Changes to a minibinder against a Uma2 family endonuclease

The target was a bacterial Uma2 family endonuclease, or possibly one domain of it.

Target sequence: MLPEEKKQYYTVDEYFALEETAEYRSEYYQGEIFALAGGSANHNRIAGNVFVALSNALRAKPCEAFVSDLRLWVKQVGLYTYPDVMVVCGGLEFAHERTDTITNPTVIFEVLSPSTENYDRGKKFEFYRTLETLKEYVLIDQERIHVEHYRLLEEGRWLLTVFDDEAGTLTLESIGIEIPVSDMYERVDWEAR

Starting binder sequence: QEPDEDSDTLVIEVNGKQYELPWEDAMIFIQFDLAELEVLAELLSENYEDFREKYLEARKERQ

This is the structural model for those sequences.
Amino acid sequence: MLPEEKKQYYTVDEYFALEETAEYRSEYYQGEIFALAGGSANHNRIAGNVFVALSNALRAKPCEAFVSDLRLWVKQVGLYTYPDVMVVCGGLEFAHERTDTITNPTVIFEVLSPSTENYDRGKKFEFYRTLETLKEYVLIDQERIHVEHYRLLEEGRWLLTVFDDEAGTLTLESIGIEIPVSDMYERVDWEAR
Amino acid sequence: QEPDEDSDTLVIEVNGKQYELPWEDAMIFIQFDLAELEVLAELLSENYEDFREKYLEARKERQ
């Protein structure tokens, strides 16, 4: 009986070193590195629309929005990842004496694609629920108007609200703002798929 | 340090009523849209006690 080949294990320090020279961002979980694919044009339009709405609404508030490129450390599970958009309130808390990795998002937005939606709804959100600061999680479909909003009611209880058309308004109670669903989908090209 | 003892619950709201189910039960459904949530609410309203009892028994037998 042939032994199953052992997958290569990377330390966190090795992951960080690879990330410094990589042309692509990657996630890290339990010694494994997972390359992140680039987003479609519609993925980028939606993330950008969300970021603009957040930036405009948050100017006078003690919260800040980030799109792309900021790494999140989910400490309890050992996940390093790049959420599409994050909102942080009360100042950034950095990991490992770095300026590119944080631990304290209040809101996370993910733009869904067919290849990732089961992970984003399932295991990734399970990991995100271990973040003590997370109050809201928003999933935005890029192939149809569909937004899933999860809001923390109390420890361990999350309220799901679903928006299936442009008439809805996403209310982000944790940060005191609203975003019309139609704003998230501005300029999205439904023929591009 | 592992999240596999997930006691979290999902709360859904349909027609002004809230329904609550363990997160593990919610993951049976791979897609949450309004039509699916309406079906889930109907199931939870009419047969939840029976569904929940049978589901918990099935889980216990598999462990």

All structures and outcomes here were predicted by computation, and none was measured.

The first mutant changed binder T to S at position 9 and showed essentially unchanged predicted binding. T9 sat in the binder's first strand, making main-chain hydrogen bonds to the backbone of target G156 and W158. Serine kept them, as one might expect of bonds that need no side chain. The starting design was retained.

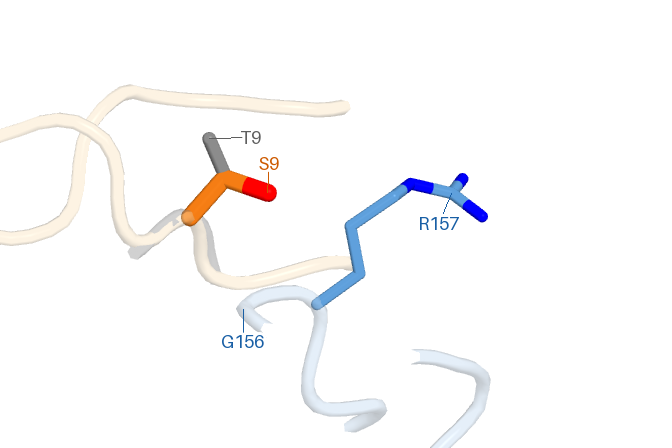
T to S at binder position 9 beside target G156 and R157, with the old side chain gray, the new one orange and target residues blue. The close-ups each come from a single predicted structure, whose polar contacts are dashed; the description keeps to bonds found in a majority of the models.

Changing P to V at position 3, E to F at 20 and M to V at 27 gave a predicted loss in binding, and the mutant was dropped. It could not be placed reliably on the target. Binder E20, in the second strand, had formed a salt bridge with target R157, which phenylalanine cannot make. That was a plausible cause, since binder P3 had no stable contact and M27 only grazed the target, but the changes were not separated.

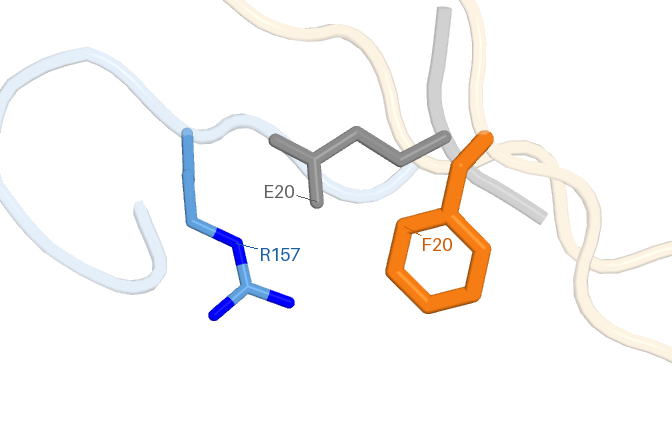
E to F at binder position 20, with target R157.

Per the model, M to D at position 27 with L to P at 34 probably raised affinity, and this became the best design so far. Binder L34, in the second helix, had rested against target D164 and made a backbone hydrogen bond to it, whereas proline only brushed target V162. Binder D27, in the first helix, made no lasting contact. The whole binder shifted: its F32 lost contacts with target H146 and L160, while its D8 settled against target R129 and W158 and its V11 against target R157. The gain may have come from this repositioning.

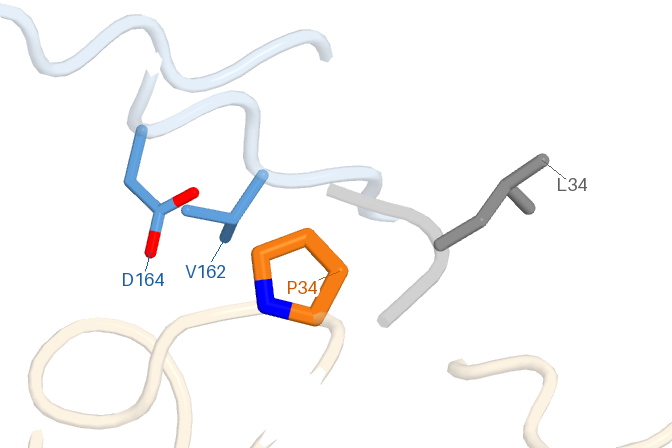
L to P at binder position 34, with the old binder laid onto the new pose near target V162 and D164.

By the model's reckoning, I to M at position 30 made a weaker binder than the best design so far. From the first helix, binder I30 lay against target R121 and E148, and methionine kept only the E148 contact. The compact, branched isoleucine may have fitted better against the aliphatic stems of these charged side chains, and it was kept.

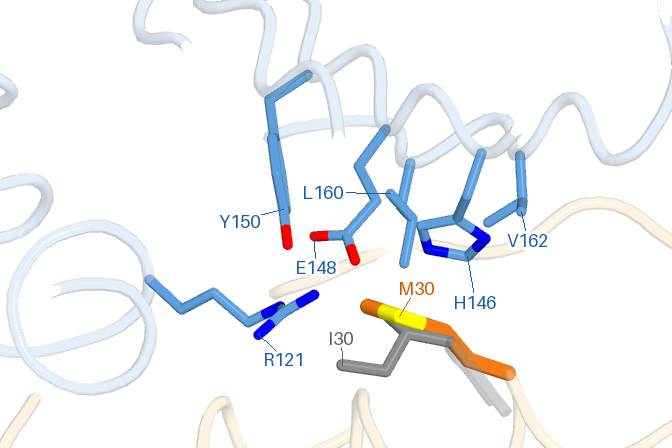
I to M at binder position 30, with target residues including R121 and E148.

Weaker binding was computed for the combination of D to G at position 6, V to I at 11 and S to N at 45, which was discarded. Glycine removed binder D6's salt bridge to target R129, though also its unfavorable approach to target E126. Binder I11 preserved the backbone pairing but lost valine's contact with target R157, and binder Q18 lost its hydrogen bond to that arginine. Position 45 stayed off the interface, so the losses at the arginines seemed the likelier causes.

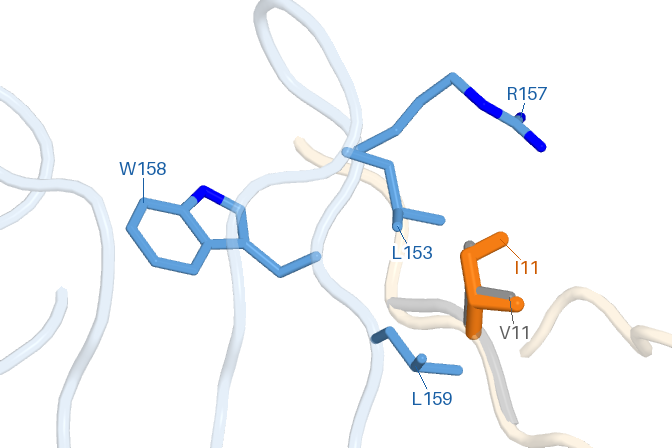
V to I at binder position 11, with target L153, R157, W158 and L159.

With D to P at position 8, W to M at 23 and L to I at 40, predicted affinity rose, and all three changes were carried forward. In the binder's loop, P8 still leaned on target R129, although the salt bridges from binder D8 and D6 were gone, as was D6's approach to the like-charged target E126. In the first helix, binder M23 kept tryptophan's contacts with target F125 and W158 but gave up R129 and Y150. Position 40 made no stable contact either way. A flexible methionine may have suited those aromatic rings, or relief of repulsion may have helped, but no single change could be credited.

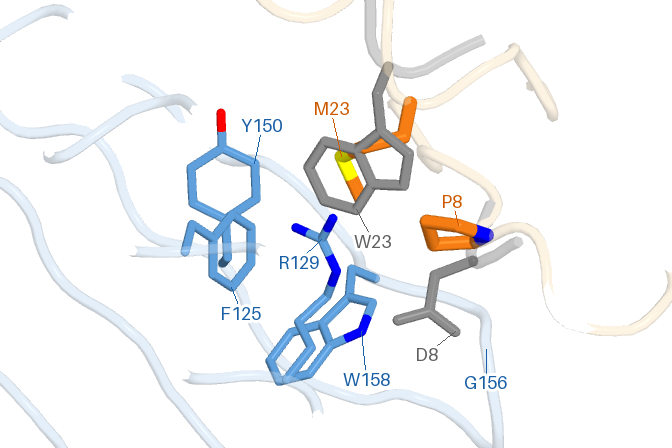
W to M at binder position 23 and D to P at 8, with target F125, R129, Y150, G156 and W158.

The mutant with T to S at position 9 and E to A at 13 showed reduced predicted binding and was set aside. Binder S9 kept threonine's backbone bonds and its contact with target R157, while position 13, on the same strand, skimmed target L159 before and after. The contacts did not explain the loss, although serine's earlier neutrality cast suspicion on the alanine.

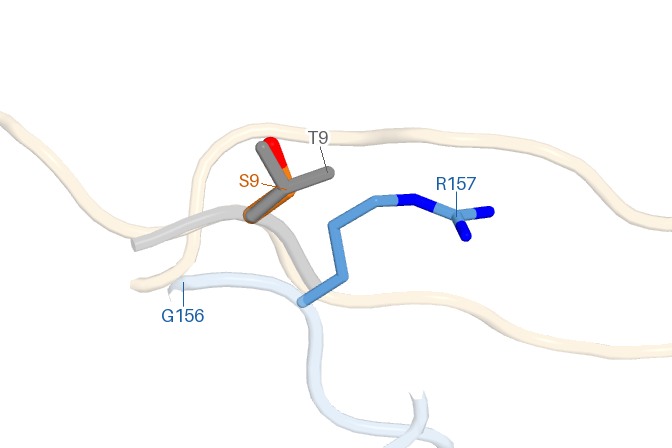
T to S at binder position 9, with target G156 and R157.

The predicted outcome of I to V at position 12, M to L at 23 and L to A at 56 was a large loss in binding, and none was kept. No dependable arrangement of the complex emerged. Binder I12 had lain against target L160, and binder M23 against target F125 and W158, so shortening one and branching the other may have spoiled the hydrophobic fit. Binder L56, in the third helix, had no regular target contact, but trimming it could have loosened the fold.

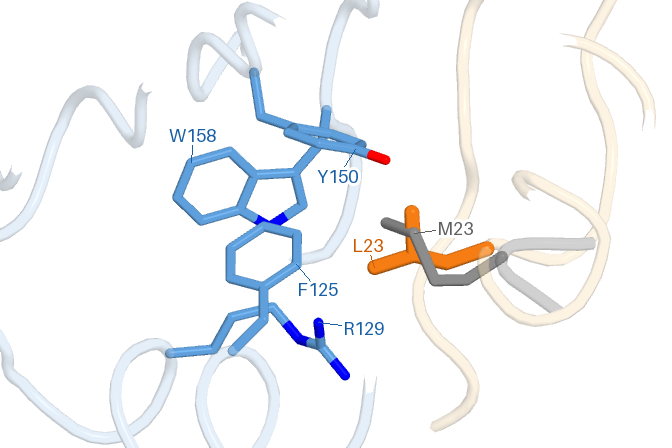
M to L at binder position 23, with target F125, R129, Y150 and W158.

According to the model, F to W at position 32 probably lowered affinity, so phenylalanine stayed. This binder loop residue made only glancing contact, with target V162 as phenylalanine and with target D164 as tryptophan. The larger ring found no substantial new interaction, but such marginal contacts left the loss unexplained.

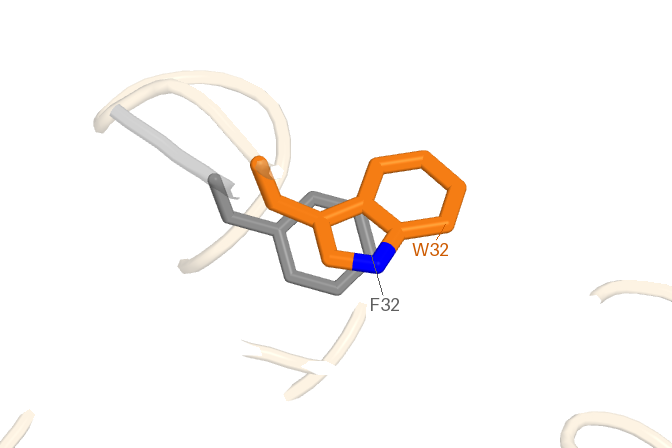
F to W at binder position 32, with no target residue near enough to be drawn.

A mutant combining V to F at position 11, A to M at 26 and I to H at 30 was predicted to bind far more weakly than the best design so far. It had no convincing position on the target and was dropped. Binder V11 had nestled among target L153, R157, W158 and L159, binder A26 had just reached target Y150 and L160, and binder I30 had met target R121 and E148. Added bulk at the first two sites or polarity at the third could have disrupted the fit.

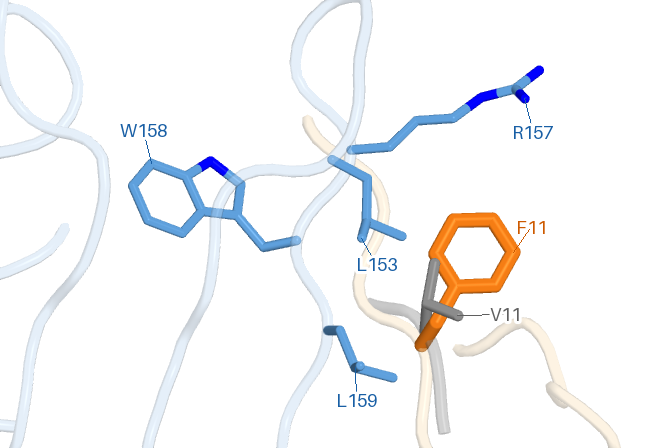
V to F at binder position 11, with target L153, R157, W158 and L159.

For Q to E at position 31, the computed binding was tighter, making this the best design so far. Binder Q31, in the first helix, had no regular partner, whereas glutamate formed a salt bridge with target R144. Binder L10 lost its contact with target Y150, apparently an affordable cost. Because this lone change added a charge while hardly altering shape, the new ion pair was the natural explanation.

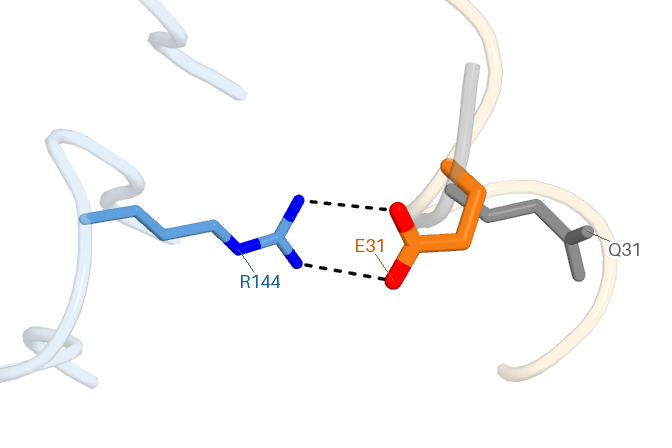
Q to E at binder position 31, with target R144.

When I to M at position 30 was made in this new background, predicted affinity fell sharply, and isoleucine was retained. Methionine again lost target R121, this time lying against target E148 and L160. Binder L10 regained target Y150, but the salt bridge from binder E31 to target R144 and the hydrogen bond from binder Q18 to target R157 disappeared. Disturbing the neighboring salt bridge may explain why the penalty was larger than before.

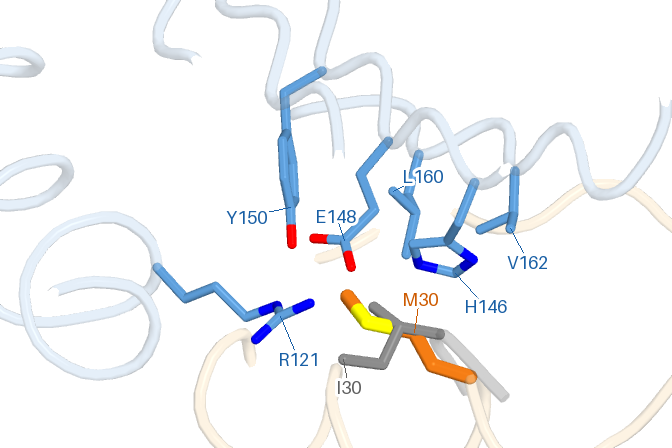
I to M at binder position 30, with target residues including R121, E148 and L160.

The mutant pairing T to S at position 9 with I to M at 30 showed greatly reduced binding in the prediction and was not kept. Serine preserved threonine's contacts. Methionine reached target E148, L160 and V162 but not R121, and the polar links from binder Q18 and E31 were lost again. The resemblance to the methionine-only mutant pointed to position 30, where extra hydrophobic contact evidently did not compensate.

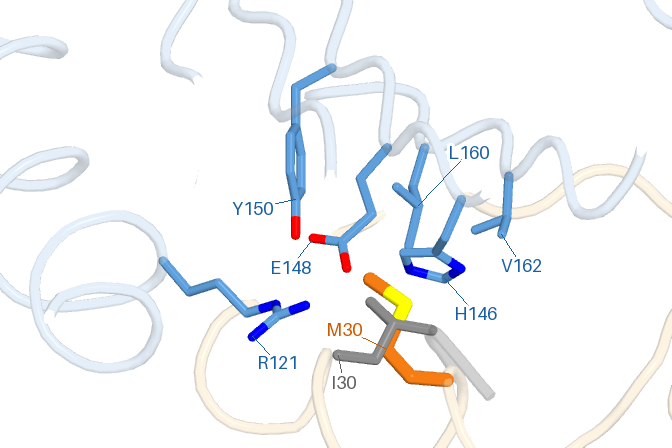
I to M at binder position 30, with target residues including R121, E148, L160 and V162.

For I to F at position 30 with E to V at 31, the modelled outcome was a large loss in binding, and both were discarded. Binder F30 kept target R121 and E148 and added L160, but V31 could not form the salt bridge to target R144. Binder V11 and Q18 also let go of target R157. Touching target R121 was therefore not sufficient, although the cost of the ring could not be separated from that of the missing charge.

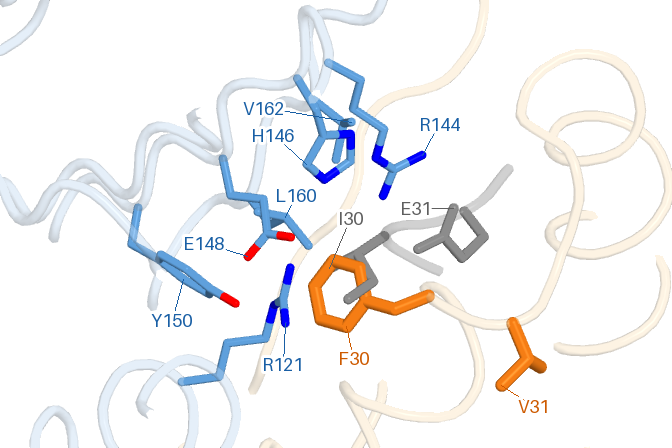
I to F at binder position 30 and E to V at 31, with target residues including R121, R144, E148 and L160.

Taken together, S to E at position 7, V to I at 11 and N to D at 15 probably lowered affinity, per the model, and were not carried forward. The binder's loop positions 7 and 15 had no persistent target contact before or after, and I11 kept all of valine's partners. Elsewhere, binder T9 lost target R157 and binder A26 gained target Y150. These small rearrangements offered no clear explanation.

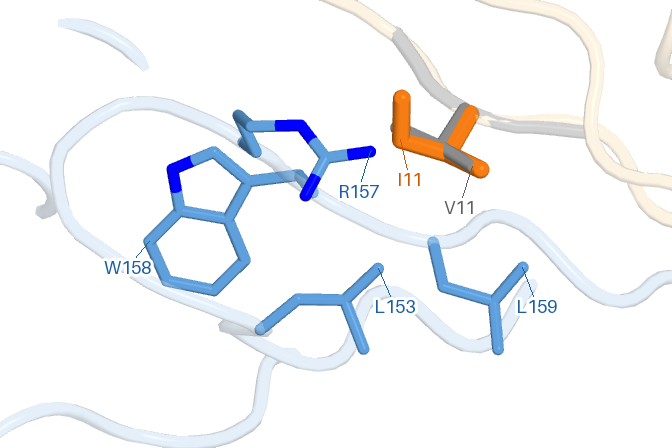
V to I at binder position 11, with target L153, R157, W158 and L159.

On its own, T to S at position 9 gave a binder predicted to be about as good as the best design so far, which stayed in place. Serine lost the contact with target R157 but held the backbone bonds to target G156 and W158, suggesting that the main chain mattered more here than threonine's methyl group.

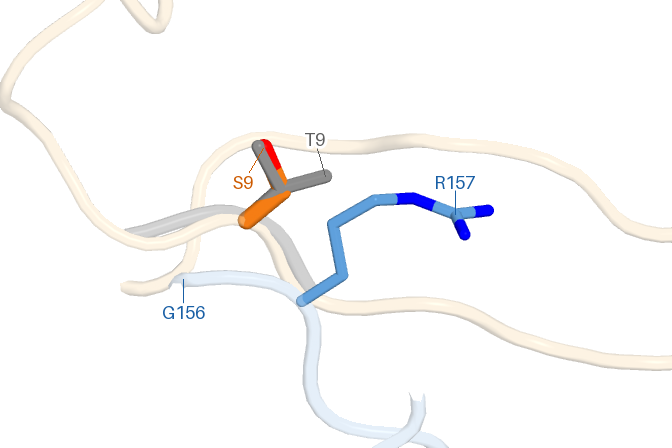
T to S at binder position 9, with target G156 and R157.

The best design overall carried D to P at position 8, W to M at 23, M to D at 27, Q to E at 31, L to P at 34 and L to I at 40. It was predicted to bind far better than the starting design, and its interface was modelled with confidence.

Final binder sequence: QEPDEDSPTLVIEVNGKQYELPMEDADIFIEFDPAELEVIAELLSENYEDFREKYLEARKERQ

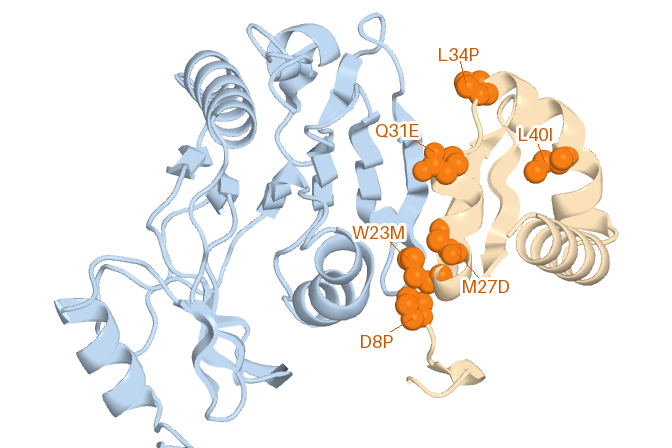
The whole final complex, with the target pale blue, the binder pale orange and side chains that differ from the start as orange spheres.

The predictions favored a binder whose first strand paired, through the backbone of positions 9 and 11, with target G156, W158 and L160. Threonine or serine served at binder position 9, valine at 11 fitted against target L153 and R157 through L159, and hydrophobic binder L10 covered target L160. From the second strand, binder Q18 and E20 offered target R157 a hydrogen bond and a negative charge. On the first helix, the favored set was methionine at 23 against target F125 and W158, isoleucine at 30 against target R121 and E148, and glutamate at 31 opposite target R144. The last two had the direct support of single changes.

The predictions argued against methionine at binder position 30 and tryptophan at 32. With less certainty, because these came in combinations, they also disfavored larger side chains at 11, leucine at 23, aromatic rings at 30 and removal of the glutamates at 13, 20 or 31.